# Editing a minibinder against a Brachyspira TPR repeat-containing protein

Target sequence: MGLFEDAIKDYDRAIELDNNYFEAYCNRANAKYNLGLYKEALKDYKKALELDTTNNTVIENIKNIENKYGLK

Starting binder: RERRERRRRRAEEIKEALKRIRKFRREQEREVERASSASGSSSSSSPSPLVSFSSLAQVFAEEARLIRLLAELRAALS

Folding the sequences together gives this model.
């Protein structure tokens, strides 16, 4: 089993228990990014941004992925 | 009474562990970024940080477990 995939399962559980868990969305996005799942990572980062609209780290992560991999 | 107090204390311990692992992750990300931009020679092999792609995966797995446990404890306290 991959450690990133195990992490995603744990984040999924945490989000089931708390739908507004900002850090769970951010970290799930990071794990997906490390697996090369860039579109899925963007979805989770954008969800995290909805929870904290002024987080510069999340904004930068979104911009970096979109620029680096040509995603919009 | 003591069960609720134990759960609150454990939740605080997990919050502290999360702060440490996030700080460690940020330090690891800086090391990866520094190493990737360094056009150094063989001497660069000396910064034997345990943090690499496999270490990053371990950090994510450990952090995820802590986040899940914290969510479970908070649900049990409510």
């Amino acid at each position: 089993m991959g450690l990133f995939e195990d992490a995603i399962k744990d984040y999924d559980r945490a989000i089931e228990l708390d739908n507004n868990y900002f850090e769970a969305y951010c970290n799930r996005a990071n794990a997906k990014y490390n697996l090369g799942l860039y579109k899925e990572a963007l979805k989770d980062y954008k969800k995290a941004l909805e929870l904290d609209t002024t987080n510069n780290t999340v904004i930068e992560n979104i911009k970096n992925i979109e620029n680096k991999y040509g995603l919009k | 009474r003591e069960r609720r107090e134990r759960r609150r204390r454990r939740a605080e311990e997990i919050k502290e562990a999360l702060k440490r692992i996030r700080k460690f992750r940020r330090e690891q990300e800086r090391e990866v970024e520094r190493a990737s931009s360094a056009s150094g020679s063989s001497s660069s092999s000396s910064p034997s940080p345990l943090v690499s792609f496999s270490s990053l995966a371990q950090v994510f797995a450990e952090e995820a477990r802590l986040i899940r446990l914290l969510a479970e404890l908070r649900a049990a306290l409510s």

Every structure and every change in binding described here comes from prediction, not measurement.

## E63N

Q: Binder E63, on helix 2, hydrogen-bonds to target N27. What happens when it becomes asparagine?

A: The modelled interaction gets much weaker, and no reliable pose emerges. Asparagine may be too short to reach a partner from here.

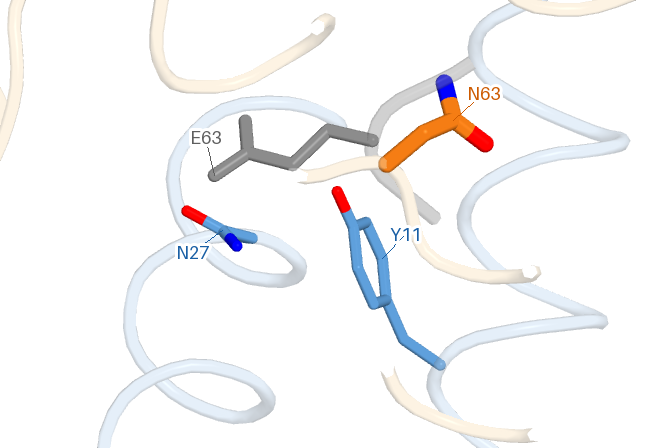
Binder E63N beside target Y11 and N27, with the old side chain in gray, the new one in orange and target residues in blue. Throughout, dashed lines are the polar contacts of just the one model drawn; a bond that most other predictions lack is treated as absent in the text.

## A64W

Q: Binder A64, also on helix 2, rests against target A7 and Y11. How does tryptophan fare there?

A: It is predicted to bind far worse, with no dependable placement. The large ring probably cannot fit where a methyl group sat.

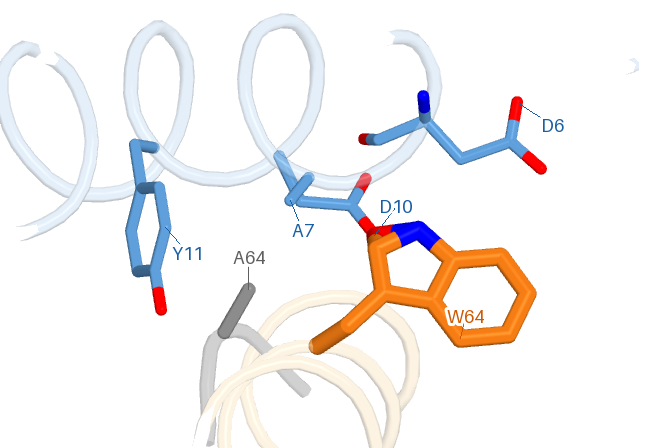
Binder A64W with target D6, A7, D10 and Y11.

## L56S, A61L and A71G

Q: Along binder helix 2, L56 grazes target F4 and N34, A61 meets target L3, and A71 nestles against target A14, L17 and Y21. What do serine, leucine and glycine do in their respective places?

A: Together they are predicted to be strongly deleterious, and the pose is uncertain. Lost nonpolar contact, crowding or a helix loosened by glycine could each contribute.

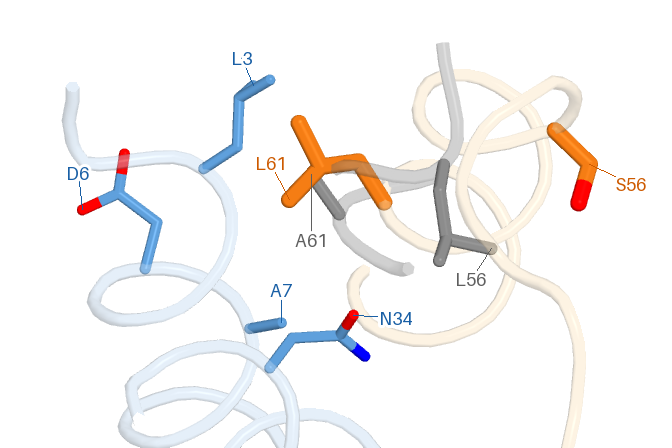
Binder A61L and L56S with target L3, D6, A7 and N34.

## R22Y, A64Q and R65K

Q: Binder R22, on helix 1, forms a salt bridge with target E23. Binder A64 touches target A7 and Y11, and binder R65 brushes target D10. What if they become tyrosine, glutamine and lysine?

A: Predicted binding is far worse, without a trustworthy pose. Losing the charge pair and crowding position 64 are both plausible causes.

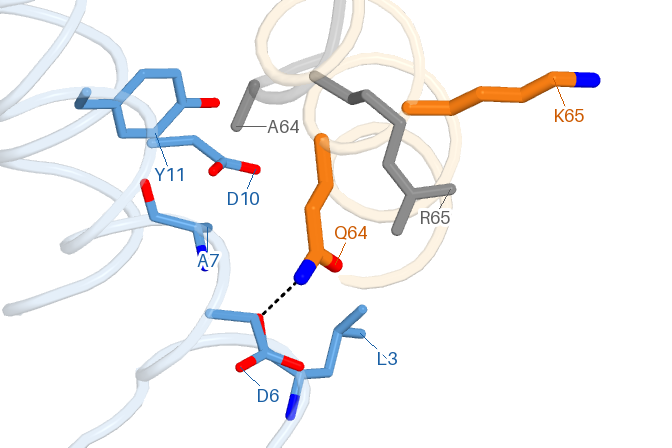
Binder A64Q and R65K with target A7, D10 and Y11.

## A61L, I67S and A71G

Q: Binder I67, on helix 2, lies against target Y11 and Y21. What follows when I67S joins A61L, beside target L3, and A71G, beside target A14, L17 and Y21?

A: The modelled interaction gets weaker, and the binder sits differently. Its L61 now meets target Y11, Y21, E23, A24 and N27, its S67 meets target A7, and its G71 grazes target L3. Trimming positions 67 and 71 may remove the anchors of the original arrangement.

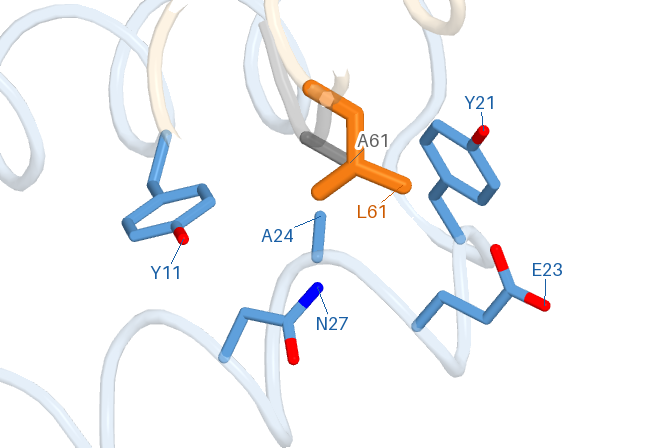
Binder A61L with target Y11, Y21, E23, A24 and N27, the old binder overlaid on the new pose.

## F60M

Q: Binder F60, on helix 2, contacts target F4 and N30 and makes a backbone hydrogen bond to target Y11. How does methionine compare?

A: It is predicted to bind better, and this variant replaces the starting design as the current lead. Binder M60 keeps target F4 and N30 and adds target A31, though the hydrogen bond is gone. Binder F53 also settles against target N34. A flexible nonpolar chain may follow this surface better than a rigid ring.

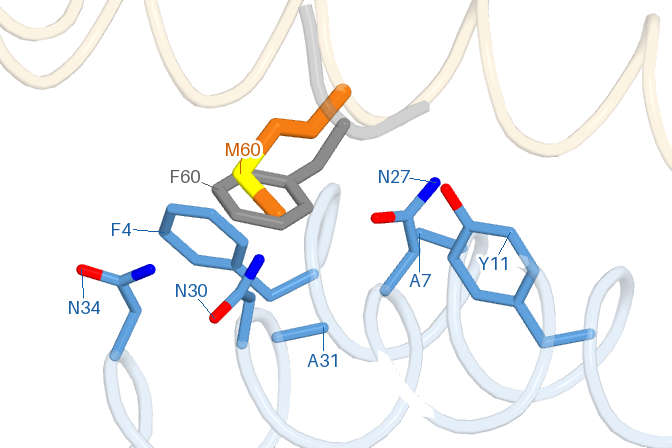
Binder F60M with target F4, Y11, N30, A31 and N34.

## R25S, A64S and A71M

Q: Binder R25, on helix 1, skims target N27. Binder A64 faces target A7 and Y11, and binder A71 faces target A14, L17 and Y21. What comes of serines at 25 and 64 and methionine at 71?

A: The set is predicted to be highly deleterious, leaving the pose unresolved. The alanine sites may resist added polarity or bulk, although neither replacement is isolated.

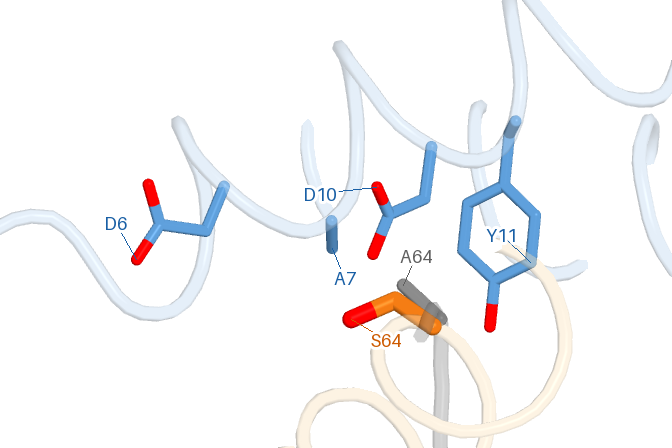
Binder A64S with target D6, A7, D10 and Y11.

## A64H

Q: What does histidine do in place of binder A64, against target A7 and Y11?

A: The modelled interaction becomes far weaker, with no clear docking position. As with tryptophan, a ring probably needs more room than exists.

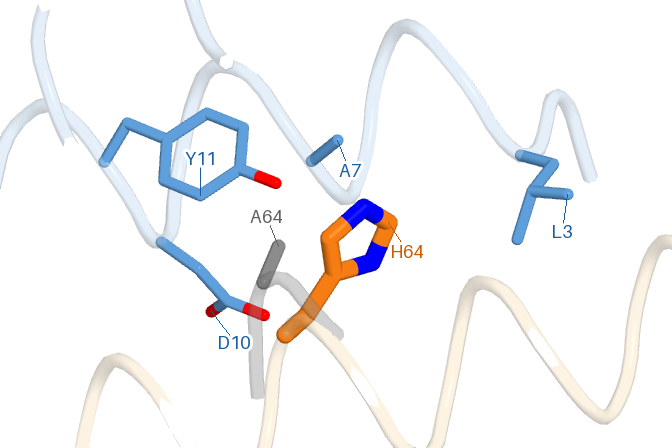
Binder A64H with target L3, A7, D10 and Y11.

## A64I, I67V and E72A

Q: On binder helix 2, A64 touches target A7 and Y11, I67 touches target Y11 and Y21, and E72 touches target L17. How do isoleucine, valine and alanine perform?

A: This variant is predicted to bind much worse and cannot be placed reliably. Branched isoleucine may overfill position 64 despite being nonpolar, while the shorter side chains may give up contact.

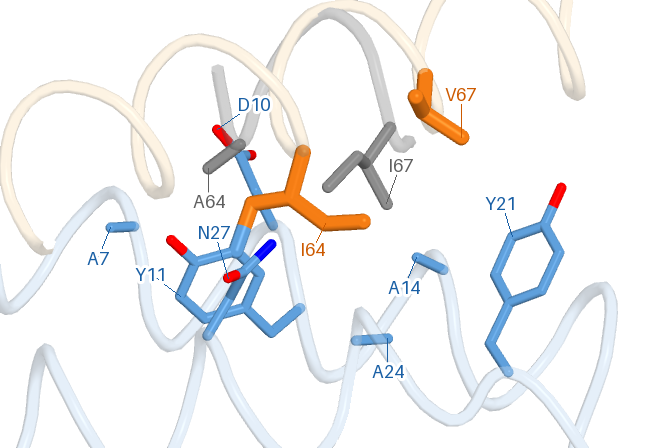
Binder A64I and I67V with target A7, Y11, A14 and Y21.

## E63Q

Q: Binder E63 still hydrogen-bonds to target N27. What does glutamine change?

A: The replacement is predicted to be about neutral and is not kept. Binder Q63 hydrogen-bonds to target E23 instead, binder R25 bonds to target N27, and binder I67 gains target A24. Glutamine keeps glutamate's length where asparagine does not, suggesting that reach matters more than charge.

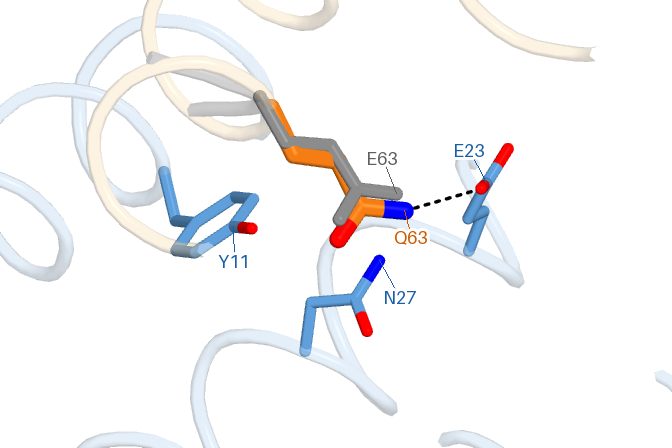
Binder E63Q with target Y11, E23 and N27.

## F53W, R68D and L70V

Q: On binder helix 2, F53 meets target F4 and N34, and L70 brushes target Y21. Binder R68 lies along target D10 and R13, forming a salt bridge with the former. What results from F53W, R68D and L70V together?

A: The modelled interaction weakens sharply, and no convincing pose remains. Aspartate at 68 would likely repel target D10, though the other replacements may share the blame.

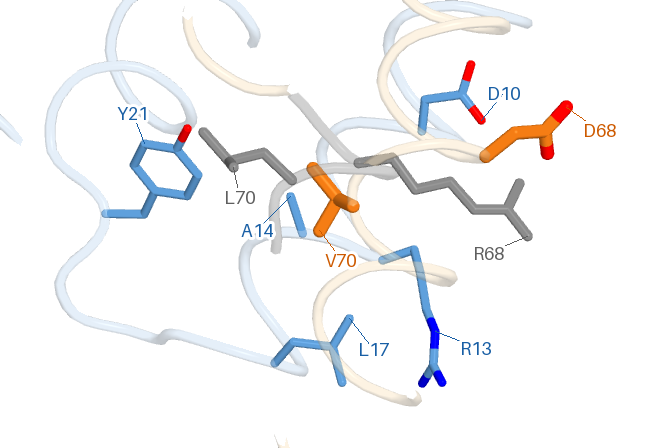
Binder R68D and L70V with target D10, R13 and Y21, the variant overlaid on the earlier pose.

## F53I, R65M and A71E

Q: Binder F53 contacts target F4 and N34, binder R65 grazes target D10, and binder A71 sits among target A14, L17 and Y21. What if they become isoleucine, methionine and glutamate?

A: Binding is predicted to be far worse, with the placement uncertain. One suspect is the charge that binder E71 brings to a largely nonpolar patch.

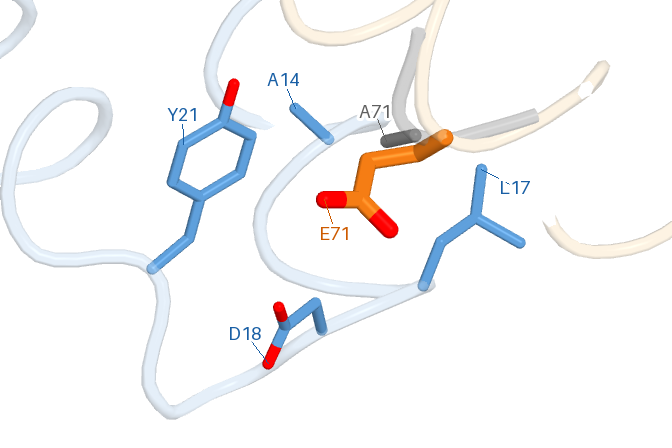
Binder A71E with target A14, L17, D18 and Y21, the variant overlaid on the earlier pose.

## A64E

Q: How does glutamate fare in place of binder A64, next to target A7 and Y11?

A: It is predicted to be strongly deleterious and yields no reliable pose. This site seems to disfavor anything larger or more polar than alanine.

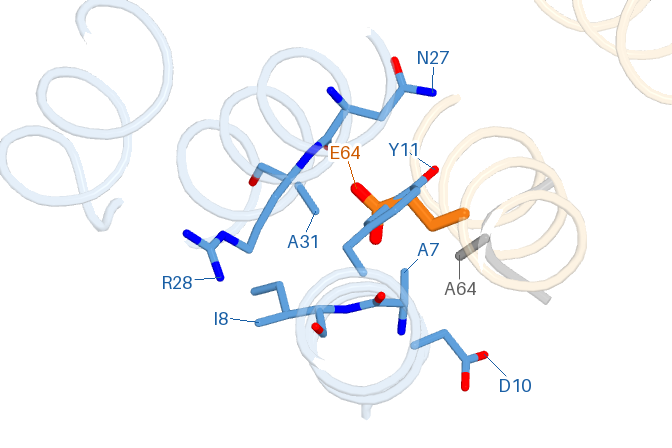
Binder A64E with target A7, D10 and Y11, the variant overlaid on the earlier pose.

## E29Q, Q58M and S78Q

Q: Binder E29, on helix 1, and S78, in the terminal loop, have no consistent target contact. Binder Q58, on helix 2, leans on target L3. What do glutamines at 29 and 78 and methionine at 58 bring?

A: The modelled interaction gets stronger, so all three join F60M in the current lead. Binder Q29 hydrogen-bonds to target N30, and binder R25 to target N27. Binder M58 only grazes target L3, and binder Q78 finds no lasting partner. The new hydrogen bonds may explain the gain, but no single replacement can be credited.

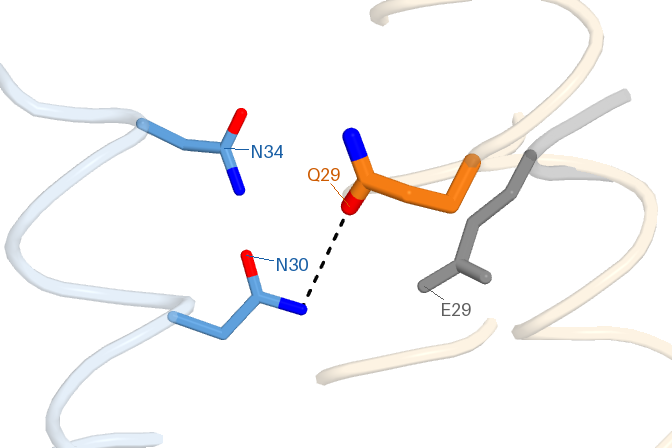
Binder E29Q with target N30 and N34.

## R25L, S54L and E63H

Q: Binder R25 and E63 both hydrogen-bond to target N27, with E63 also near the like charge of target E23. Binder S54, on helix 2, has no regular partner. What is the effect of R25L, S54L and E63H?

A: The combination is predicted to be beneficial and becomes the current lead. Binder H63 hydrogen-bonds to target Y11 and E23 and presses against both, as well as target N27. Binder M60 gains target Y11, while binder L25 and L54 only brush target N27 and L3, respectively. Histidine plausibly adds contact while easing repulsion, but it is not tested alone.

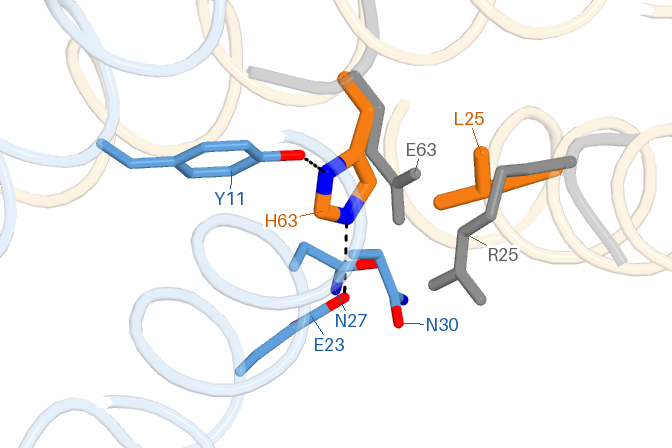
Binder E63H and R25L with target Y11, E23, N27 and N30.

## F53T

Q: Binder F53 rests on target F4 and N34. How does threonine compare?

A: Predicted binding is essentially unchanged, and the current lead keeps F53. Binder T53 holds target F4 but loses target N34, suggesting that the latter contact adds little.

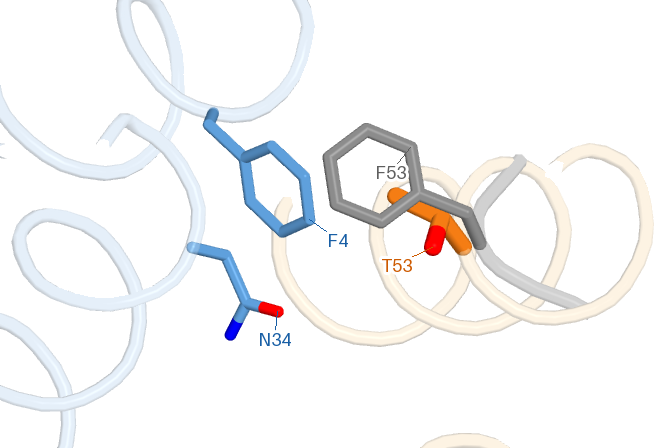
Binder F53T with target F4 and N34.

## R25L, E29Q, S54L, Q58M, F60M, E63H and S78Q together

The best design carries these seven replacements. It is predicted to bind far better than the start, with a confidently modelled interface.

Final binder: RERRERRRRRAEEIKEALKRIRKFLREQQREVERASSASGSSSSSSPSPLVSFLSLAMVMAEHARLIRLLAELRAALQ

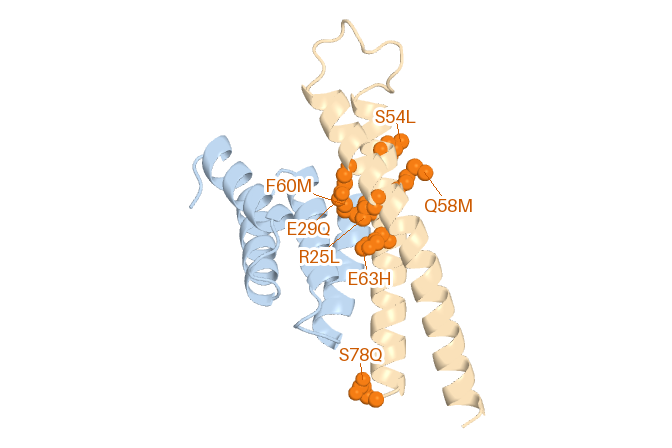
The final complex, with the target in pale blue, the binder in pale orange and side chains that differ from the start as orange spheres.

## What this target wants from a binder

The predictions favor a helix with a closely fitting nonpolar face. Binder A57 and A61 cover target L3, and flexible binder M60 spans target F4, Y11, N30 and A31. Small binder A64 fits against target A7 and Y11, while binder I67 and A71 gather around target Y21.

Around that face, the favored design keeps salt bridges from binder R22, R68 and E72 to target E23, D10 and R13, respectively. Binder position 63 appears to need a hydrogen-bonding side chain with enough reach, such as histidine, whereas position 53 accepts phenylalanine or threonine.

The predictions argue most clearly against bulk or charge at binder position 64 and against asparagine at 63. They also disfavor reversing the charge of binder R68, shrinking I67 or replacing A71, although that evidence comes only from combined replacements.